# Fitting an antibody Fv to DNA polymerase III subunit psi

This site mixes acidic and amide side chains with exposed aromatic and proline rings, so a binder has to cover nonpolar surface without leaving polar groups stripped of water and unpaired. The target was DNA polymerase III subunit psi from the [Pasteurella] aerogenes-[Pasteurella] mairii-[Actinobacillus] rossii complex.

Target sequence: MPVATHIRLIIIAEQEITPQPLLSDILHSLNLQISDCLRIDFDFVPHLNLQHHVDYWLLSDNQEKIDRTLSQCPQVQHQWQSPAWQTLRQSPQAKRQLWQQMQKSH

Starting Fv: VH: EVQLAESGGGLVQPGGSLRLSCAASGFTFSSSRMHWVRQVTGNGLEWVSTIKLDGSAYYSDSVKGRFTVSRENAKNALFLQINGLRAGDTAVYYCARGSPQARKSFDLWGRGTLVTVSS VL: DIQMTQSPSSLSASLGDRVTITCRASQTIDYDLNWYQQKPGKAPKLLIYGASYLAIGVPSRFSGSGSGTDFTLTISSLQPEDFATYYCQQTDPSYRYTFGQGTRLEIK

Predicted starting complex, target first:
Amino acid sequence: MPVATHIRLIIIAEQEITPQPLLSDILHSLNLQISDCLRIDFDFVPHLNLQHHVDYWLLSDNQEKIDRTLSQCPQVQHQWQSPAWQTLRQSPQAKRQLWQQMQKSH
Amino acid sequence: EVQLAESGGGLVQPGGSLRLSCAASGFTFSSSRMHWVRQVTGNGLEWVSTIKLDGSAYYSDSVKGRFTVSRENAKNALFLQINGLRAGDTAVYYCARGSPQARKSFDLWGRGTLVTVSS
Amino acid sequence: DIQMTQSPSSLSASLGDRVTITCRASQTIDYDLNWYQQKPGKAPKLLIYGASYLAIGVPSRFSGSGSGTDFTLTISSLQPEDFATYYCQQTDPSYRYTFGQGTRLEIK
């Protein structure tokens, strides 16, 4: 099934991230709403069917997994990387580093 | 039509085995996370097993070591091998699909197949 | 495992009533909670995912709220087809999905 054309960001995590205020806050800094995003886990990436360029945000504590997955992502426009969601939620440093990536690209 | 259909239930003696099947139609089975959930008549739901797209399998503690989940994507089929059956395993067994958008939610369920372990 | 406790276990209500069912988790699960409806002899039906998001085709009289450990399912004006058993389900990243024991909603 093709990804809807209004999707601007694909968020890839160890498990898809449930919508929640912190996620909405991060997306707001990109002028995005949760409805602009596709939230998936890593094992779904080979099944992506894209007809337009999108941004990607990959979340994992395993850098090799991020690198391998990113090489398989179709039609990448911008990409951002961070630790896994649980780690990110609990680390002000990780949040700041992610925010710096997002400001430079967006 | 998008649907799931379980089969393979029946009456077995304690210690026996069954192989449950789940036939999928109307959606891309190979890109779906699949689950087994069981329900004792008049009682609540109990998650049994999950199989991810890459074949990784997860089990509840109550069935670990006795049950094996598997899938054959070419046949649009999900299976649950249930061994060492006990009275407590008597239940209706459902297969369920993880939603395409939120795979931790089960948006499509089969009709269930009854497994009865004789006392 | 995370234990999910529903309250009440059963309740009786009249058509048009506002009904509230609660679900409590033994530890925080943030927003990782679903609600299901099950009628006798039928498979469960997904109503709400992520604590508050309605599944496709679910009437707007159903709503969910809460986060952390305490969650609520509300039916704003009870209809005849709403008499059923309701289950919450936690979906914590541990892949050990657990359901509440169920709440049976009966006609008064």

All complexes were modeled, and the binding outcomes are predictions drawn from them, not measurements. H: and L: mark the binder's heavy and light chains, each numbered sequentially, and target residues have no prefix. Each candidate was made from the best design so far and compared with it.

## H:K52E/L:Y31M

In CDR-H2, H:K52 grazed E14, D41 and D43, while L:Y31 in CDR-L1 rested against Q20 and P21. Replacing both was predicted to be strongly deleterious, and no reliable binding pose emerged. Glutamate may have been repelled by the acidic cluster, and methionine may have covered the proline less well than a ring.

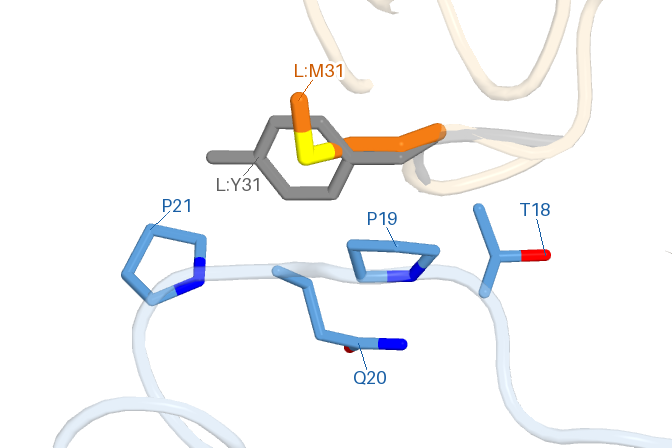
L:Y31M overlaid on the earlier pose near T18, P19, Q20 and P21, with the old side chain gray, the new one orange and target residues blue. Here and below, any dashes link polar atoms that lie close in one sampled model; the text goes by what most predictions agree on, which may be fewer bonds.

## H:R103Y/L:D30Y

H:R103 in CDR-H3 formed salt bridges with D41 and D43, touched F44 and made a backbone hydrogen bond to E16. L:D30 in CDR-L1 paired with R89. The candidate was expected to be a much weaker binder and could not be placed with confidence. Poorly accommodated rings or the loss of the R89 pairing could have been responsible.

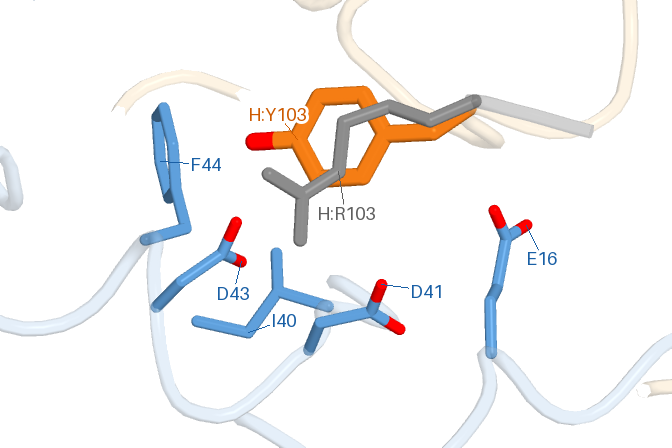
H:R103Y beside E16, D41, D43 and F44.

## H:L53V/L:Y53K

H:L53 in CDR-H2 lay against D43, F44 and H47, and L:Y53 in CDR-L2 covered P19. The replacements were computed to be highly unfavorable, leaving the pose uncertain. Valine has less reach than leucine and lysine lacks a flat face, so either patch may have lost packing.

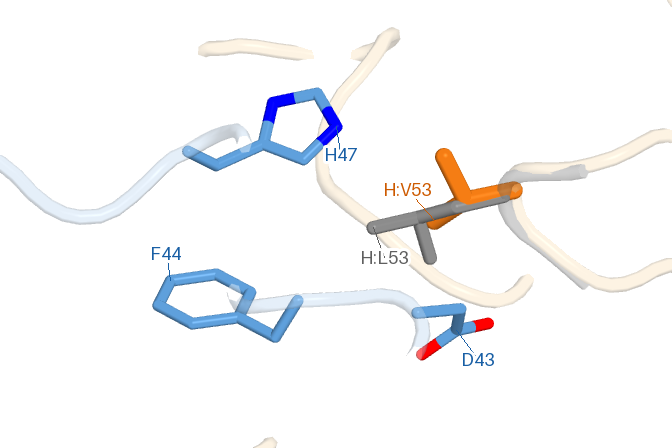
H:L53V overlaid on the earlier pose near D43, F44 and H47.

## H:R33E/L:Y95V

H:R33 in CDR-H1 made a salt bridge with D41, and L:Y95 in CDR-L3 leaned on Q15. This pair was expected to reduce affinity sharply, and it gave no convincing complex. Charge reversal beside D41 was a plausible cause, though the tyrosine was lost at the same time.

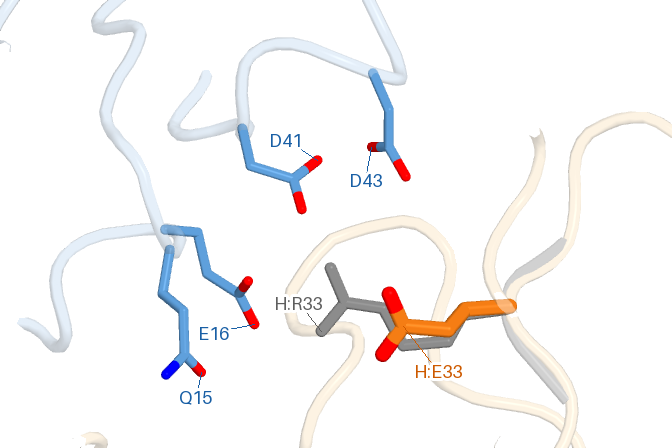
H:R33E overlaid on the earlier pose near Q15, E16, D41 and D43.

## H:K52F/L:D32T

H:K52 bordered the acidic cluster, while L:D32 in CDR-L1 hydrogen-bonded to T18. Changing them was expected to hurt badly. With no dependable pose, the reasons were only inferred: phenylalanine offers carboxylates no countercharge, and threonine may not have reached T18.

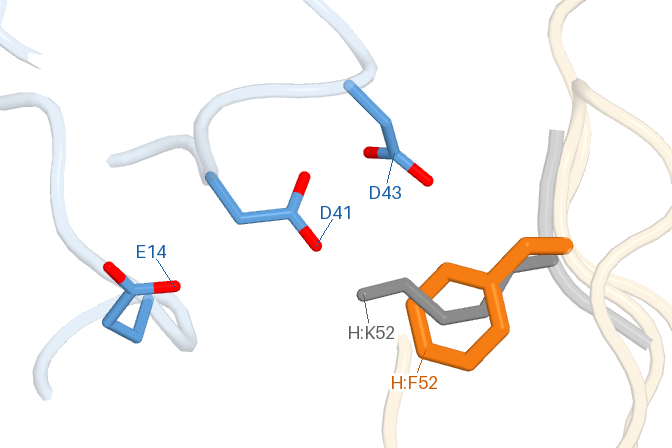
H:K52F overlaid on the earlier pose near E14, D41 and D43.

## H:S31A/L:D30S

H:S31 in CDR-H1 touched H47, and L:D30 supplied the salt bridge to R89. The combination was predicted to be very deleterious, with no settled orientation. Serine cannot form that ion pair, which seemed the likelier cost, although neither replacement was tested alone.

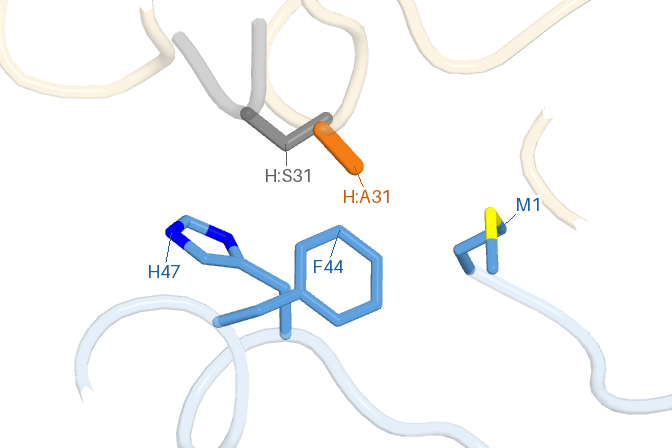
H:S31A beside M1, F44 and H47.

## L:D32H/L:G50N

Both positions faced T18, L:D32 through its hydrogen bond and L:G50, in CDR-L2, through a glancing contact. A large drop in affinity was expected, and the binding geometry was unresolved. Bigger side chains may have crowded T18 and disrupted the bond.

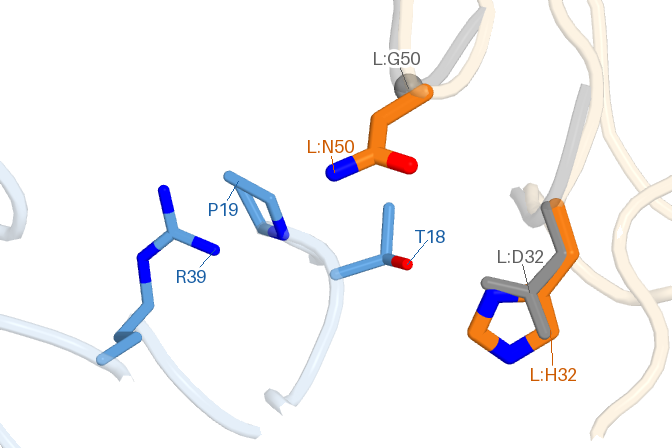
L:D32H/L:G50N overlaid on the earlier pose near T18, P19 and R39.

## H:R33Q/L:Y95S

Neutral polar residues replaced H:R33, the partner of D41, and L:Y95, which sat against Q15. The result was computed to be strongly unfavorable and lacked a trustworthy pose. Charge reversal was therefore not required for a loss, suggesting that the arginine, the tyrosine or both contributed something useful.

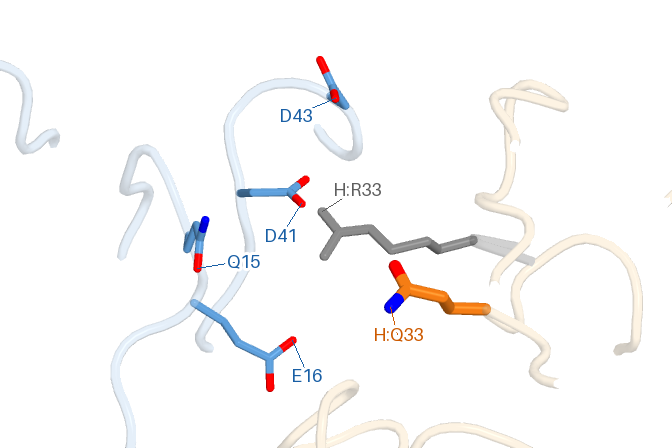
H:R33Q beside Q15, E16, D41 and D43.

## L:S94K/L:Y95R

In CDR-L3, L:S94 skimmed Q15 and L:Y95 pressed against it. This candidate was expected to be a far weaker binder, so the starting Fv remained the best design so far. No clear pose formed. Despite the acidic residues nearby, long cationic side chains may have fitted Q15 poorly.

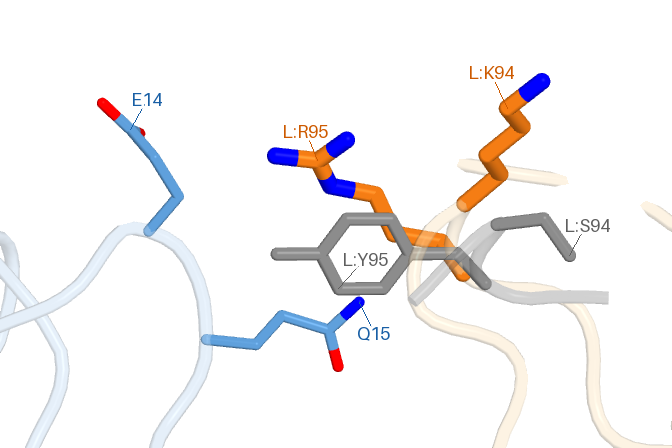
L:S94K/L:Y95R overlaid on the earlier pose near E14 and Q15.

## H:R103S/H:K104R

H:R103 bridged to D41 and D43 and touched F44. Its CDR-H3 neighbor H:K104 lay along Q15 and E16 and hydrogen-bonded to T18, and both made backbone hydrogen bonds to E16. The replacements were expected to enhance affinity and were carried forward.

The backbone bonds survived. H:S103 still touched F44 and added a hydrogen bond to E16, while H:R104 formed a salt bridge with E16 and hydrogen-bonded to its backbone and to Q15. Elsewhere, H:R33 gained a salt bridge with D43 and L:P93 packed against Q15. Fuller pairing around E16 apparently outweighed the lost salt bridges, though the credit could not be divided between the replacements.

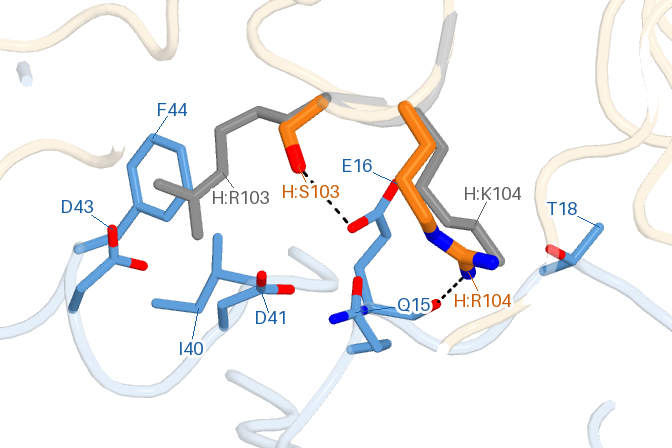
H:R103S/H:K104R among Q15, E16, T18, D41, D43 and F44.

## H:S103N/H:R104F

H:S103 and H:R104 held the polar network around Q15 and E16. Replacing them was predicted to be severely deleterious. H:N103 only brushed the target, and H:F104 settled against E16, I40 and F44. H:R33 traded D43 for E16 and H:K52 gained salt bridges with D41 and D43, but hydrogen bonds from H:S31 to H47 and H:L53 to D43 disappeared. The new ion pairs probably could not make up for the dismantled network.

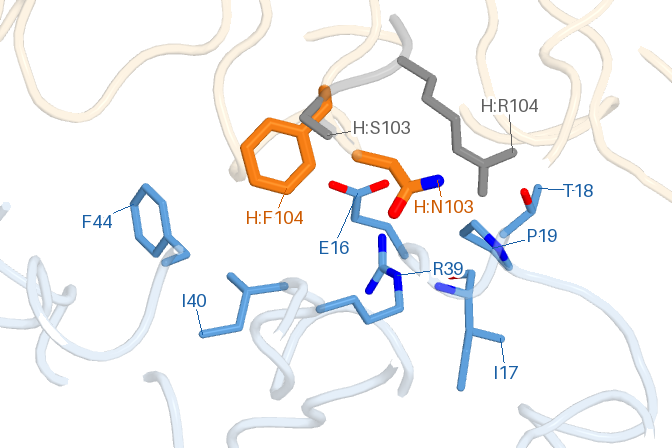
H:S103N/H:R104F near E16, T18, R39, I40 and F44, with the old binder overlaid on the new pose.

## L:G50Q/L:Y53D

In CDR-L2, L:G50 sat at the edge of T18 and L:Y53 covered P19. These replacements were expected to hurt considerably, and the Fv found no reliable placement. Glutamine may have needed room that was unavailable, while aspartate is a poor partner for a nonpolar proline ring.

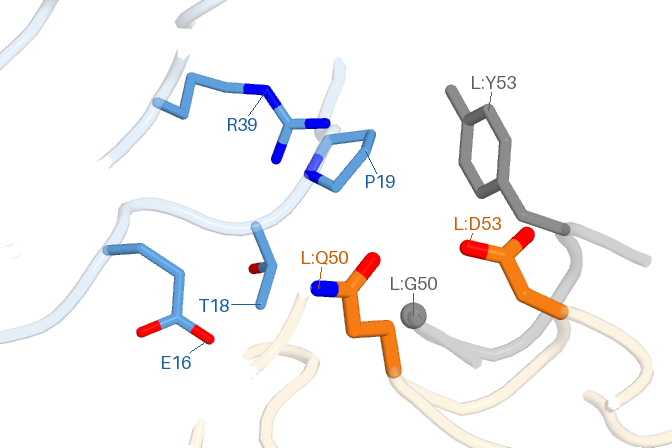
L:G50Q/L:Y53D beside E16, T18, P19 and R39.

## H:R104N/L:Y95N

H:R104 engaged Q15 and E16, and L:Y95 by now both touched and hydrogen-bonded to Q15. Asparagine at both positions was computed to be unfavorable. H:N104 scarcely reached Q15 and E16, and L:N95 kept no consistent contact. The shorter side chains probably could not span the gap.

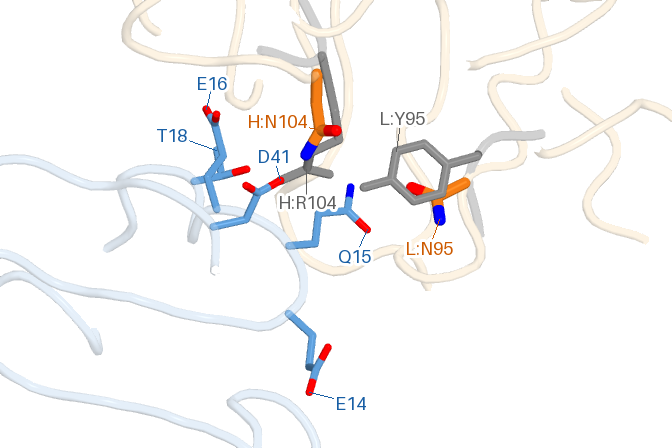
H:R104N/L:Y95N beside E14, Q15, E16, T18 and D41.

## L:Y31R/L:Y53M

L:Y31 lay over Q20 and P21, and L:Y53 over P19. Exchanging these tyrosines was expected to reduce affinity greatly, and the pose became doubtful. As in earlier candidates that changed these positions, losing a flat ring beside a proline was a reasonable explanation.

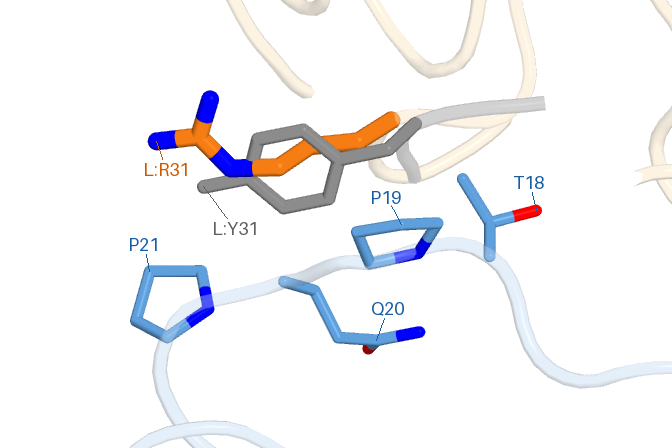
L:Y31R beside T18, P19, Q20 and P21.

## H:S31I/H:A102I

In the best design so far, H:S31 hydrogen-bonded to H47, and H:A102 in CDR-H3 made marginal contact with E16. The isoleucines were predicted to be beneficial and were kept.

H:I31 nestled against M1, F44 and H47, whereas H:I102 still hardly met E16. H:P100 gained packing against F44, and H:Q101 reached L38 and hydrogen-bonded to the R39 backbone, although H:L53 lost contact with H47. Better coverage of the nonpolar patch was a likely reason. H:I102 may have shaped the loop, but its own contacts did not explain the gain.

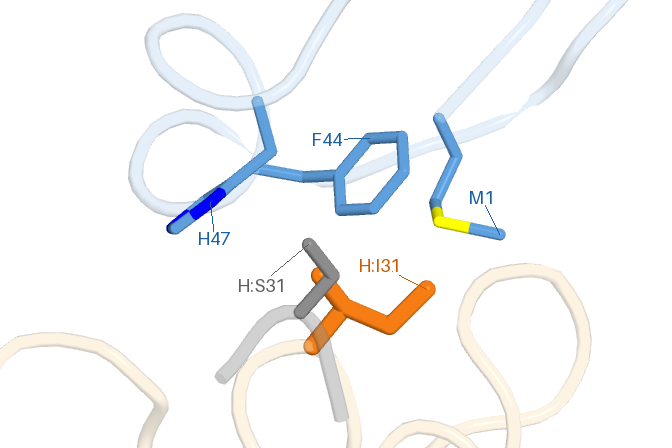
H:S31I beside M1, F44 and H47.

## L:D30S/L:Y53F

L:D30 paired with R89, and L:Y53 rested on P19. The candidate was expected to be a weaker binder and was set aside. The pose shifted, placing L:S30 against Q15 and L:F53 against E16, T18, P19 and R39. H:I102 gained packing, but H:Q101 lost its L38 contact and a backbone hydrogen bond to R39. Releasing R89 may have let the Fv slide, though the missing tyrosine hydroxyl could also have mattered.

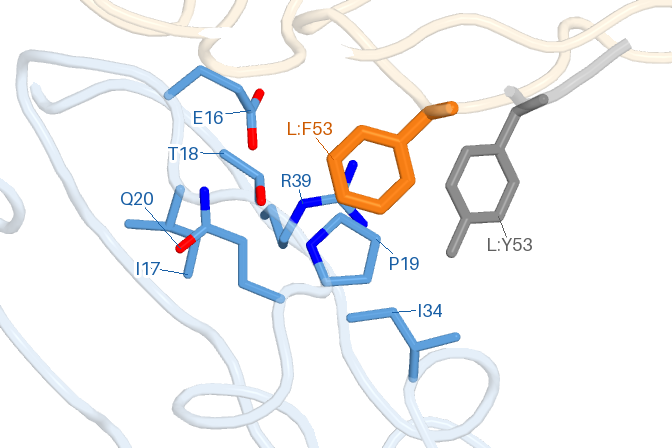
L:Y53F beside E16, T18, P19 and R39.

## The final design and what the target wants

The overall best design carried H:S31I/H:A102I/H:R103S/H:K104R. It was expected to be a much stronger binder than the starting Fv, with moderate confidence in its modeled interface.

Final Fv: VH: EVQLAESGGGLVQPGGSLRLSCAASGFTFSISRMHWVRQVTGNGLEWVSTIKLDGSAYYSDSVKGRFTVSRENAKNALFLQINGLRAGDTAVYYCARGSPQISRSFDLWGRGTLVTVSS VL: DIQMTQSPSSLSASLGDRVTITCRASQTIDYDLNWYQQKPGKAPKLLIYGASYLAIGVPSRFSGSGSGTDFTLTISSLQPEDFATYYCQQTDPSYRYTFGQGTRLEIK

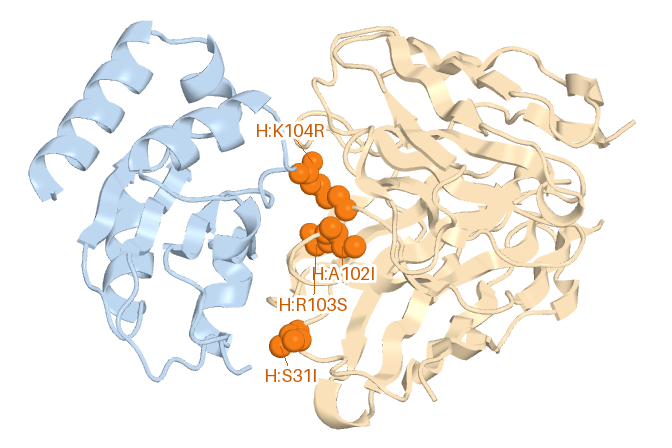
The final complex, with the target pale blue, the binder pale orange and side chains differing from the start as orange spheres.

The predictions favored a small polar residue and a long cationic one, H:S103 and H:R104, against the target loop bearing Q15, E16 and T18. They also favored nonpolar cover around F44 from H:I31, H:L53 and H:P100, with H:Q101 bonding to the R39 backbone. The preferred designs kept basic H:R33 and H:K52 beside D41 and D43, acidic L:D30 opposite R89, L:D32 bonded to T18, and the rings of L:Y31 and L:Y53 over the prolines.

The predictions disfavored acidic replacements facing D41 and D43, short or aromatic residues in place of H:R104, added bulk at L:G50, and loss of the light-chain interface tyrosines, including L:Y95. Because every candidate changed two positions, each single-residue preference remained an inference.